# A nanobody against a bacterial VOC domain-containing protein

A methionine on a strand, close to a tryptophan, marked the site that this nanobody covered on a bacterial VOC domain-containing protein. Nothing was measured experimentally: all structures and binding effects were computational predictions.

Target: MITKMATVAVYVEDQQRAKVFWTEKVGFEVKQEHPMGPNSSWLEVGPAGAQTALVLYPKSMMSNWQEQKASIVFECTEVEKTYETMRANGVVFQGELNKMQWGTYATFQDEDGNSFLLKG

Starting nanobody: QVQLVESGGGLVQPGRSLRLSCAASGYVDISLASAWYRQAPGKQRELVASIFRNGNTNYADSVKGRFTISRDNGKNTVYLQMNSLKPEDTAVYYCNVLGPRYWGQGTQVTVSS

Structure prediction before any mutation:
Amino acid sequence: MITKMATVAVYVEDQQRAKVFWTEKVGFEVKQEHPMGPNSSWLEVGPAGAQTALVLYPKSMMSNWQEQKASIVFECTEVEKTYETMRANGVVFQGELNKMQWGTYATFQDEDGNSFLLKG
Amino acid sequence: QVQLVESGGGLVQPGRSLRLSCAASGYVDISLASAWYRQAPGKQRELVASIFRNGNTNYADSVKGRFTISRDNGKNTVYLQMNSLKPEDTAVYYCNVLGPRYWGQGTQVTVSS
């Protein structure tokens, strides 16, 4: 019996740069960080209290990482405030918030070109 | 339920070999990232060897050329081949899968003349 979705991989060139992006610019916390080599770690980030974490996995350790990407949606409270805060912190968005009958959303990118949907 | 069971430890003379096994049960994919750590009495746990999805490995300097990490995805098992053992390799060896999420209970390796 499946009990939870524990992690989703996000492929990055530099784990420490990605750690800064997700914690300082997006506002996630480090869930796990454990050394796995001189320049590599098992690194998980995610919202406080969330069951699911992103694993920031080195591209150099995954063959065909470009074909392994998942489509990820982050739900948030106060989406306009969240969007403005993330932009002020340096997060690059594809355009402005889109307000639709079924919700408000925008797409942002990390520093490795991975895309994510923010929805509220 | 996930369990990691280490085996293959024991008491051996310097220069001999041991092969440690870590069998994973449950819904754990060992192929994403697996590692062996060890802890000697009074010391911090240290990385010994790791293996990633594409087969890339890392080794502690103290074991390079003597130890080999490998895996058999069909048996859901991670191995550590330890050759040319030294008294300094004496420790409890722990298997780890998916970073700090799953740890075994450890297997004692003692190298003594």

Numbering runs sequentially along each chain, without an antibody scheme. Each candidate was built on the best design so far, the incumbent, and compared with it. Substitutions always belong to the binder.

## The face around target Met36 and Trp42

F52R/N56Q changed CDR2, where Phe52 packed against target Met36, Tyr57 and Met61, and Asn56 touched Met61 and hydrogen-bonded to the Ser60 backbone. Edited this way, the binder was predicted to bind less strongly. No reliable pose emerged, perhaps because a charge suited this hydrophobic patch poorly.

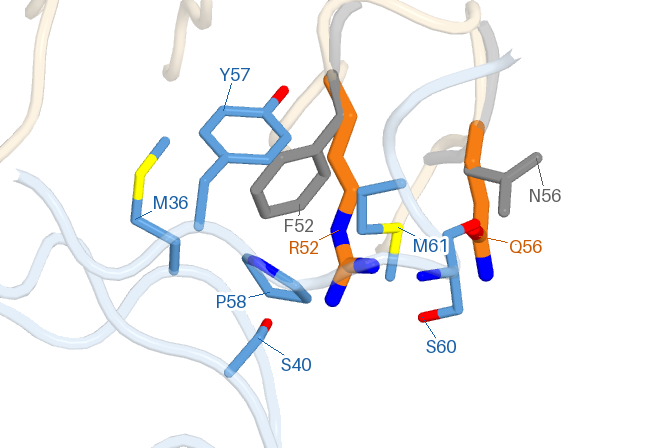
F52R/N56Q laid onto the earlier pose near target Met36, Tyr57 and Met61, with old side chains gray, new ones orange and target residues blue. Here and below, any dashes link polar atoms that lie close in one sampled model; the text goes by what most predictions agree on, which may be fewer bonds.

S50T/L98I replaced Ser50, which lay against target Met36 and bonded to its backbone, and Leu98, which packed and backbone-bonded to target Trp42. When it was modeled, the complex was destabilized. The binder found no convincing placement; branching near the backbone may have crowded either site.

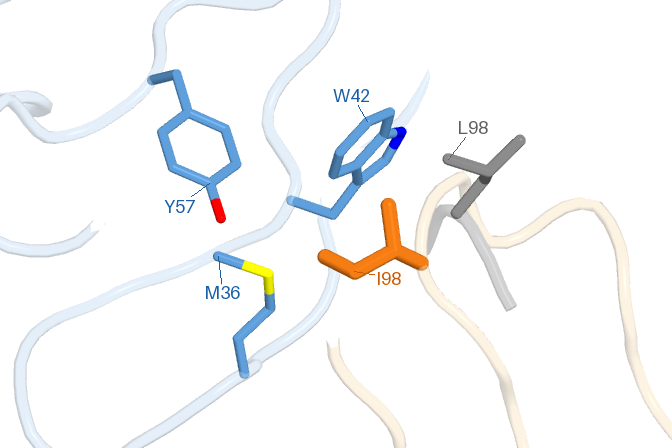
L98I near target Met36, Trp42 and Tyr57.

In A35P/R53D, Ala35 had grazed target Met36, while Arg53 had packed on Met62 and bonded through its backbone to Tyr57. The pair seemed to hurt predicted binding. The pose was uncertain, and proline may have disturbed the nanobody's own strand.

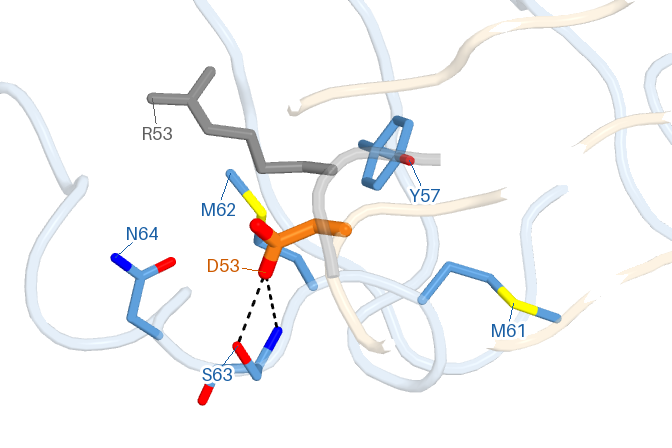
R53D near target Tyr57, Met62 and Ser63.

A33E/R101N altered Ala33, tucked against target Met36 and Trp42, and Arg101, which formed a salt bridge with Glu44 but sat near the like-charged Lys4. Weaker binding was predicted, with no dependable pose. Burying a carboxylate or losing the salt bridge could each have been responsible.

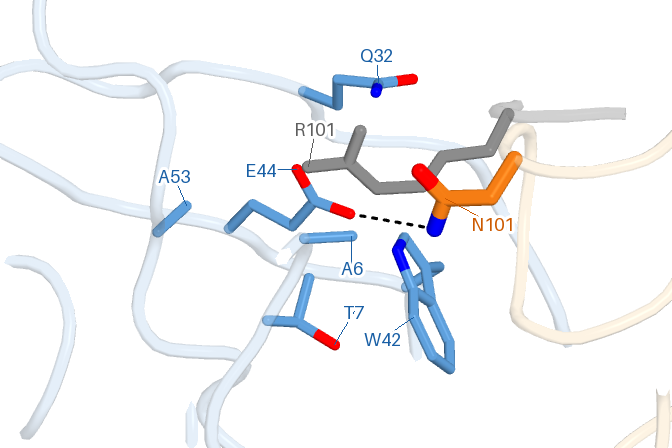
R101N near target Gln32, Trp42 and Glu44.

F52I/R101Y replaced the ring against target Met36, Tyr57 and Met61 along with the arginine paired with Glu44. The modeled complex was destabilized. Without a trustworthy pose, contacts could not explain why, and the starting design remained the incumbent.

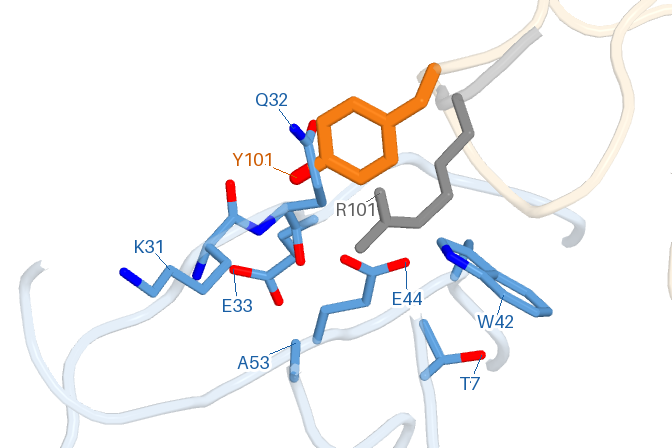
R101Y laid onto the earlier pose near target Gln32, Trp42 and Glu44.

## The target's Met62–Ser63 loop and Trp42

R53Q/L98N changed the arginine on target Met62 and the leucine on Trp42. It seemed to help predicted binding and became the incumbent. Gln53 kept the Tyr57 and Met62 contacts and added a hydrogen bond to the Ser63 backbone, whereas Asn98 only brushed Trp42 and binder Asn58 left target Pro38. The new bond was a plausible cause, though neither substitution was tested alone.

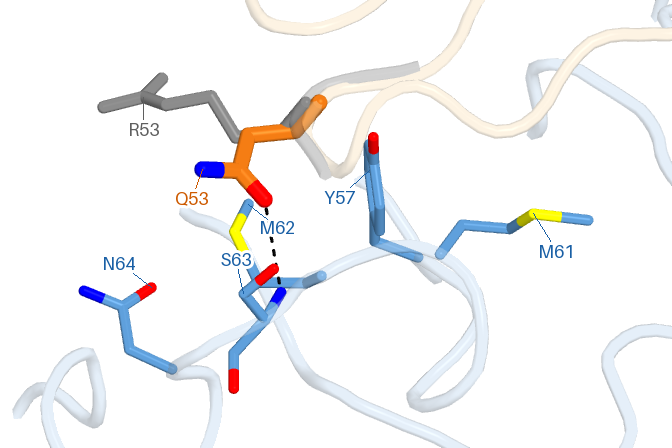
R53Q near target Tyr57, Met62 and Ser63.

F52V/Q53M removed the ring against target Met36, Tyr57 and Met61 and the amide bonded to Ser63. This binder was expected to bind less strongly. Val52 reached only Met61, Met53 lost the Ser63 bond, and binder Asn56 stopped packing on Met61. Valine was probably too small to span the patch.

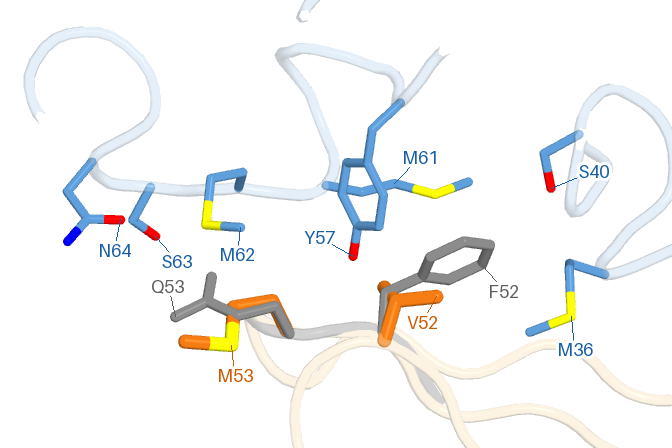
F52V/Q53M near target Met36, Tyr57, Met61 and Ser63.

Q53R/N98Q exchanged the Ser63-bonded glutamine and the asparagine skimming target Trp42. In the model, it destabilized the complex. Gln98 regained packing and a backbone bond with Trp42, but Arg53 lacked the Ser63 bond, suggesting that the loop contact mattered more.

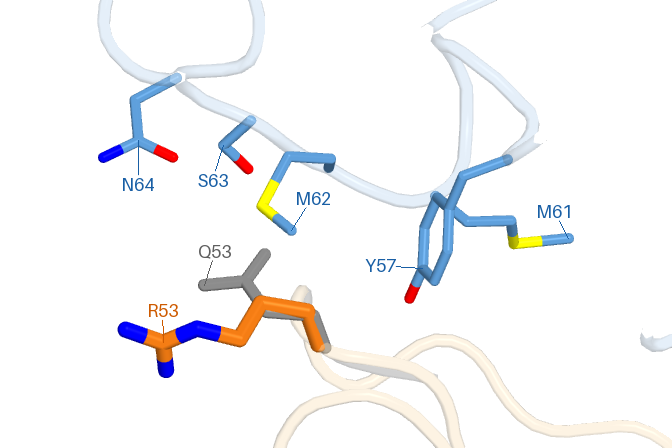
Q53R near target Tyr57, Met62 and Ser63.

Q53L/N98G altered the same residues, facing the target's loop and Trp42. It appeared to hurt predicted binding. Leu53 kept Met62 but lost the Tyr57 and Ser63 bonds, Gly98 hardly met Trp42, and binder Pro100 left target Gln32. Hydrophobic packing at position 53 apparently could not replace the polar contacts.

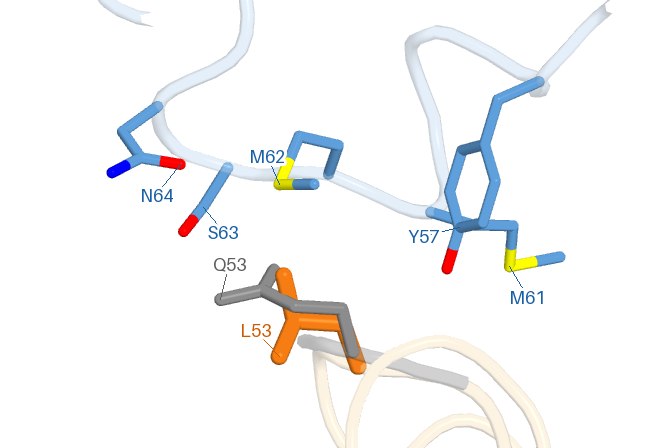
Q53L near target Tyr57, Met62 and Ser63.

## Target Gln32–Pro38 and the Ser60–Met61 edge

A33I/P100N replaced Ala33, then resting on target Trp42, and CDR3's Pro100, packed against Gln32, His34 and Trp42. The prediction was weaker binding. Ile33 touched Met36 and Trp42, while Asn100 merely grazed Gln32. Binder Gly99 and Arg101 gained contact with Gln32, and Phe52 left Tyr57. These mixed changes gave no clear explanation.

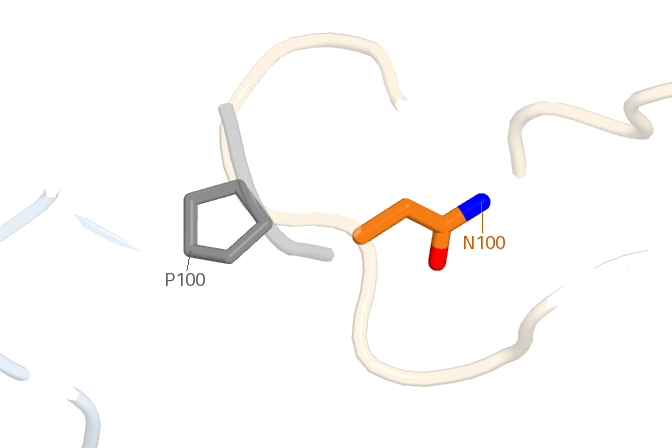
P100N with the old binder laid onto the new pose, and no target residue close enough to draw.

Q53L/N54L changed the Ser63-bonded glutamine and Asn54, which bonded to the target's Ser60 and Met61 backbones and packed on Met61 and Ser63. When modeled, the complex was greatly destabilized and had no credible pose. Leucine side chains cannot hydrogen-bond, which probably left this stretch of target backbone without partners.

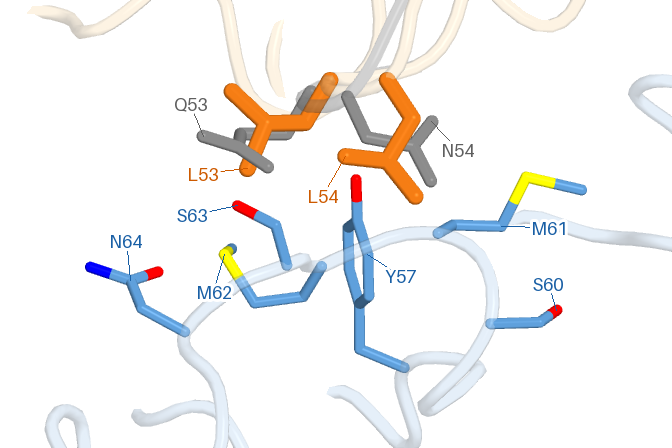
Q53L/N54L near target Ser60, Met61, Met62 and Ser63.

N58Y/P100S replaced Asn58, which bonded to the target's Met36 backbone and touched Gly37, and the proline against Gln32, His34 and Trp42. It seemed to help predicted binding and took over as incumbent. Tyr58 lay across Gly37 and Pro38, a surface suited to a flat ring. Ser100 made little contact, but binder Gly99 backbone-bonded to Gln32, Arg101 packed on Gln32, and Trp103 met His34; Phe52 left Tyr57. A33I/P100N had shown much the same shift, so that rearrangement alone was unlikely to account for the gain.

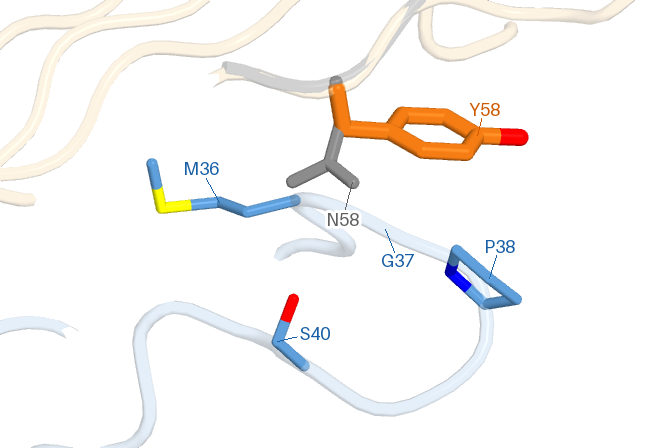
N58Y near target Met36, Gly37 and Pro38.

F52I/N56V altered Phe52, now on target Met36 and Met61, and Asn56, on Met61. This binder was predicted to bind far less strongly. Ile52 retained only Met61, Val56 had no lasting contact, and Asn54 lost its backbone bond to Met61. Binder Ala33 and Arg101 also lost packing, despite gains at Ala35 and Tyr37. CDR2 had probably lost its seating around Met61.

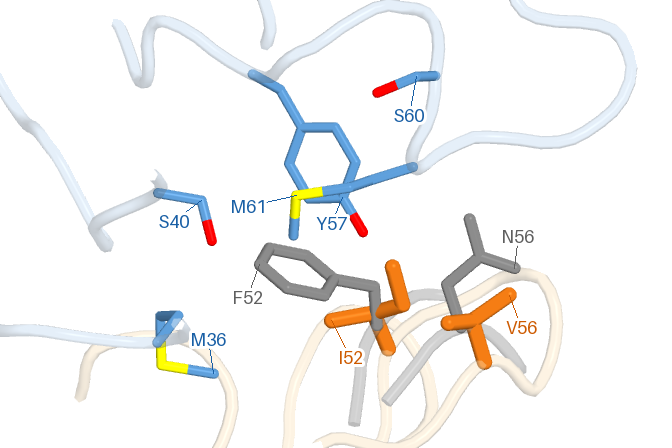
F52I/N56V near target Met36, Ser60 and Met61.

Y58K/R101Y replaced the ring on target Gly37 and Pro38 and the arginine on Gln32 and Glu44. The modeled complex was essentially unaffected, and the incumbent stayed. Lys58 kept only Gly37, while Tyr101 packed on Gln32 and hydrogen-bonded to Glu44. Binder Phe52 gained Ser40 and Trp103 lost His34. A neutral donor could apparently stand in for the salt bridge, although opposing effects may have canceled.

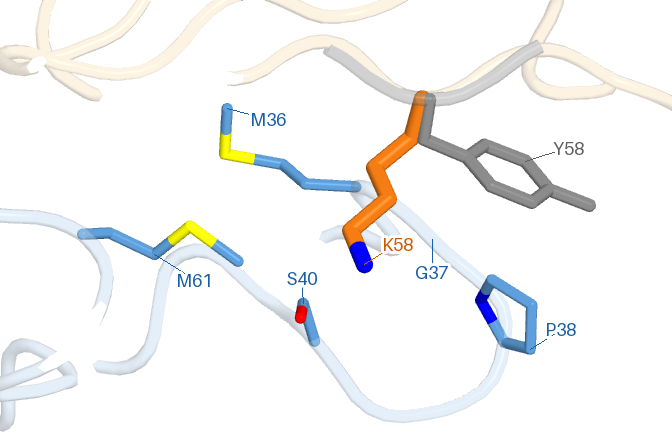
Y58K near target Met36, Gly37 and Pro38.

## Target Tyr57 and the central strands

Y27L/L32M changed CDR1, where Tyr27 had no persistent target contact and Leu32 packed on Trp42 and backbone-bonded to Tyr57. It appeared to help predicted binding and became the incumbent. Met32 kept those contacts and added packing on Tyr57 and Met62, while Leu27 stayed clear of the target. Methionine's flexible reach was the likelier cause, though an indirect effect of Leu27 remained possible.

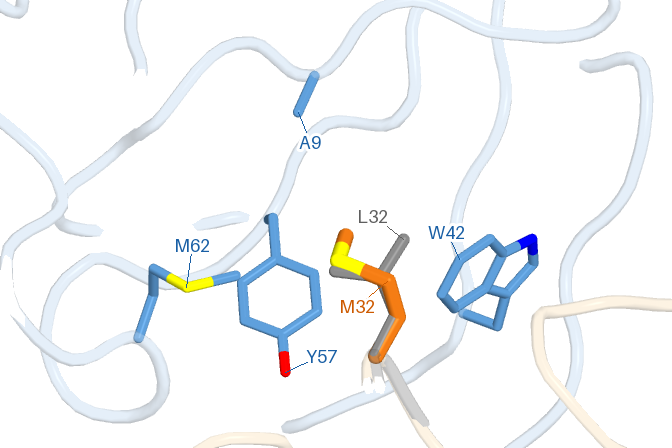
L32M near target Trp42, Tyr57 and Met62.

S50R/R101Q replaced the serine bonded to the target's Met36 backbone and the arginine on Gln32 and Glu44. Much weaker binding was predicted, and no reliable pose formed. Arginine was probably too large beside Met36, and glutamine may have served Glu44 poorly.

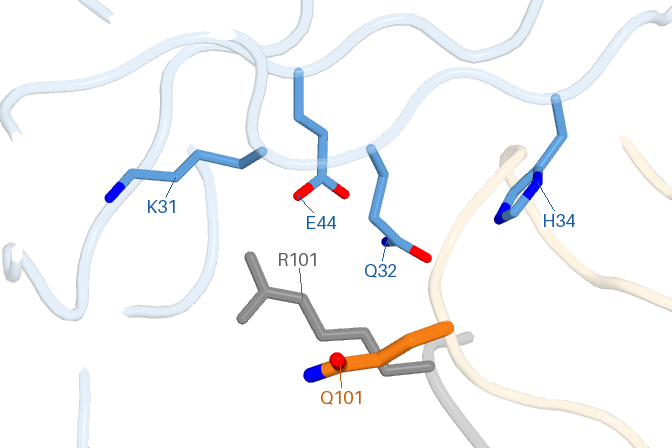
R101Q laid onto the earlier pose near target Gln32, His34 and Glu44.

S50H/N54L changed that serine together with the asparagine bonded to target Ser60 and Met61. Modeling showed a strongly destabilized complex with no settled placement. Crowding at Met36 or loss of the asparagine's amide could each have sufficed.

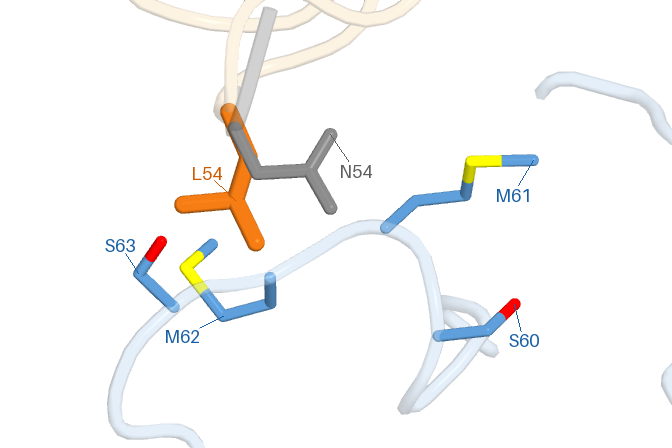
N54L laid onto the earlier pose near target Ser60, Met61 and Met62.

Y58S/G99S altered the tyrosine over target Gly37 and Pro38 and the glycine backbone-bonded to Gln32. It seemed to hurt predicted binding. Ser58 made only glancing contacts, and Ser99 packed on Trp42 but lost the Gln32 bond, which may have depended on glycine's flexibility.

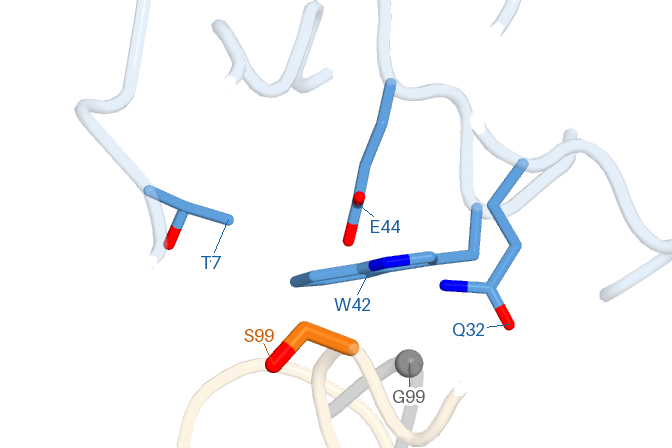
G99S near target Gln32, Trp42 and Glu44.

## The whole interface

The best design carried Y27L/L32M/R53Q/N58Y/L98N/P100S. It was predicted to bind far better than the starting nanobody, with moderate confidence in the modeled interface.

Final nanobody: QVQLVESGGGLVQPGRSLRLSCAASGLVDISMASAWYRQAPGKQRELVASIFQNGNTYYADSVKGRFTISRDNGKNTVYLQMNSLKPEDTAVYYCNVNGSRYWGQGTQVTVSS

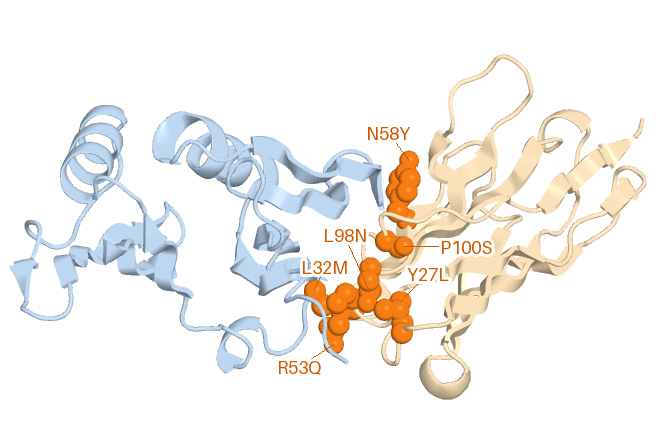
The final complex, with the target pale blue, the binder pale orange and side chains that differ from the start as orange spheres.

Because substitutions came in pairs, preferences at single positions remained inferences. The predictions favored hydrophobic cover for target Met36, Trp42, Tyr57, Met61 and Met62, supplied by a flexible Met32, a small Ala33 and an aromatic Phe52. Framework Tyr37 and Leu47 covered target Pro35, and Trp103 met His34.

Along exposed target backbone, they favored compact polar side chains: Ser50 for Met36, Gln53 for Ser63, and Asn54 for Ser60, with Asn56 beside Met61. The rim suited Tyr58 over target Gly37 and Pro38, Gly99 against Gln32, and a long hydrogen-bond donor at 101 for Glu44. Close packing by binder residues 98 and 100 appeared dispensable.

The predictions argued against enlarging binder positions 33 or 50, replacing Phe52 with an aliphatic or charged residue, and trading the amides at 53, 54 and 56 for hydrophobic side chains.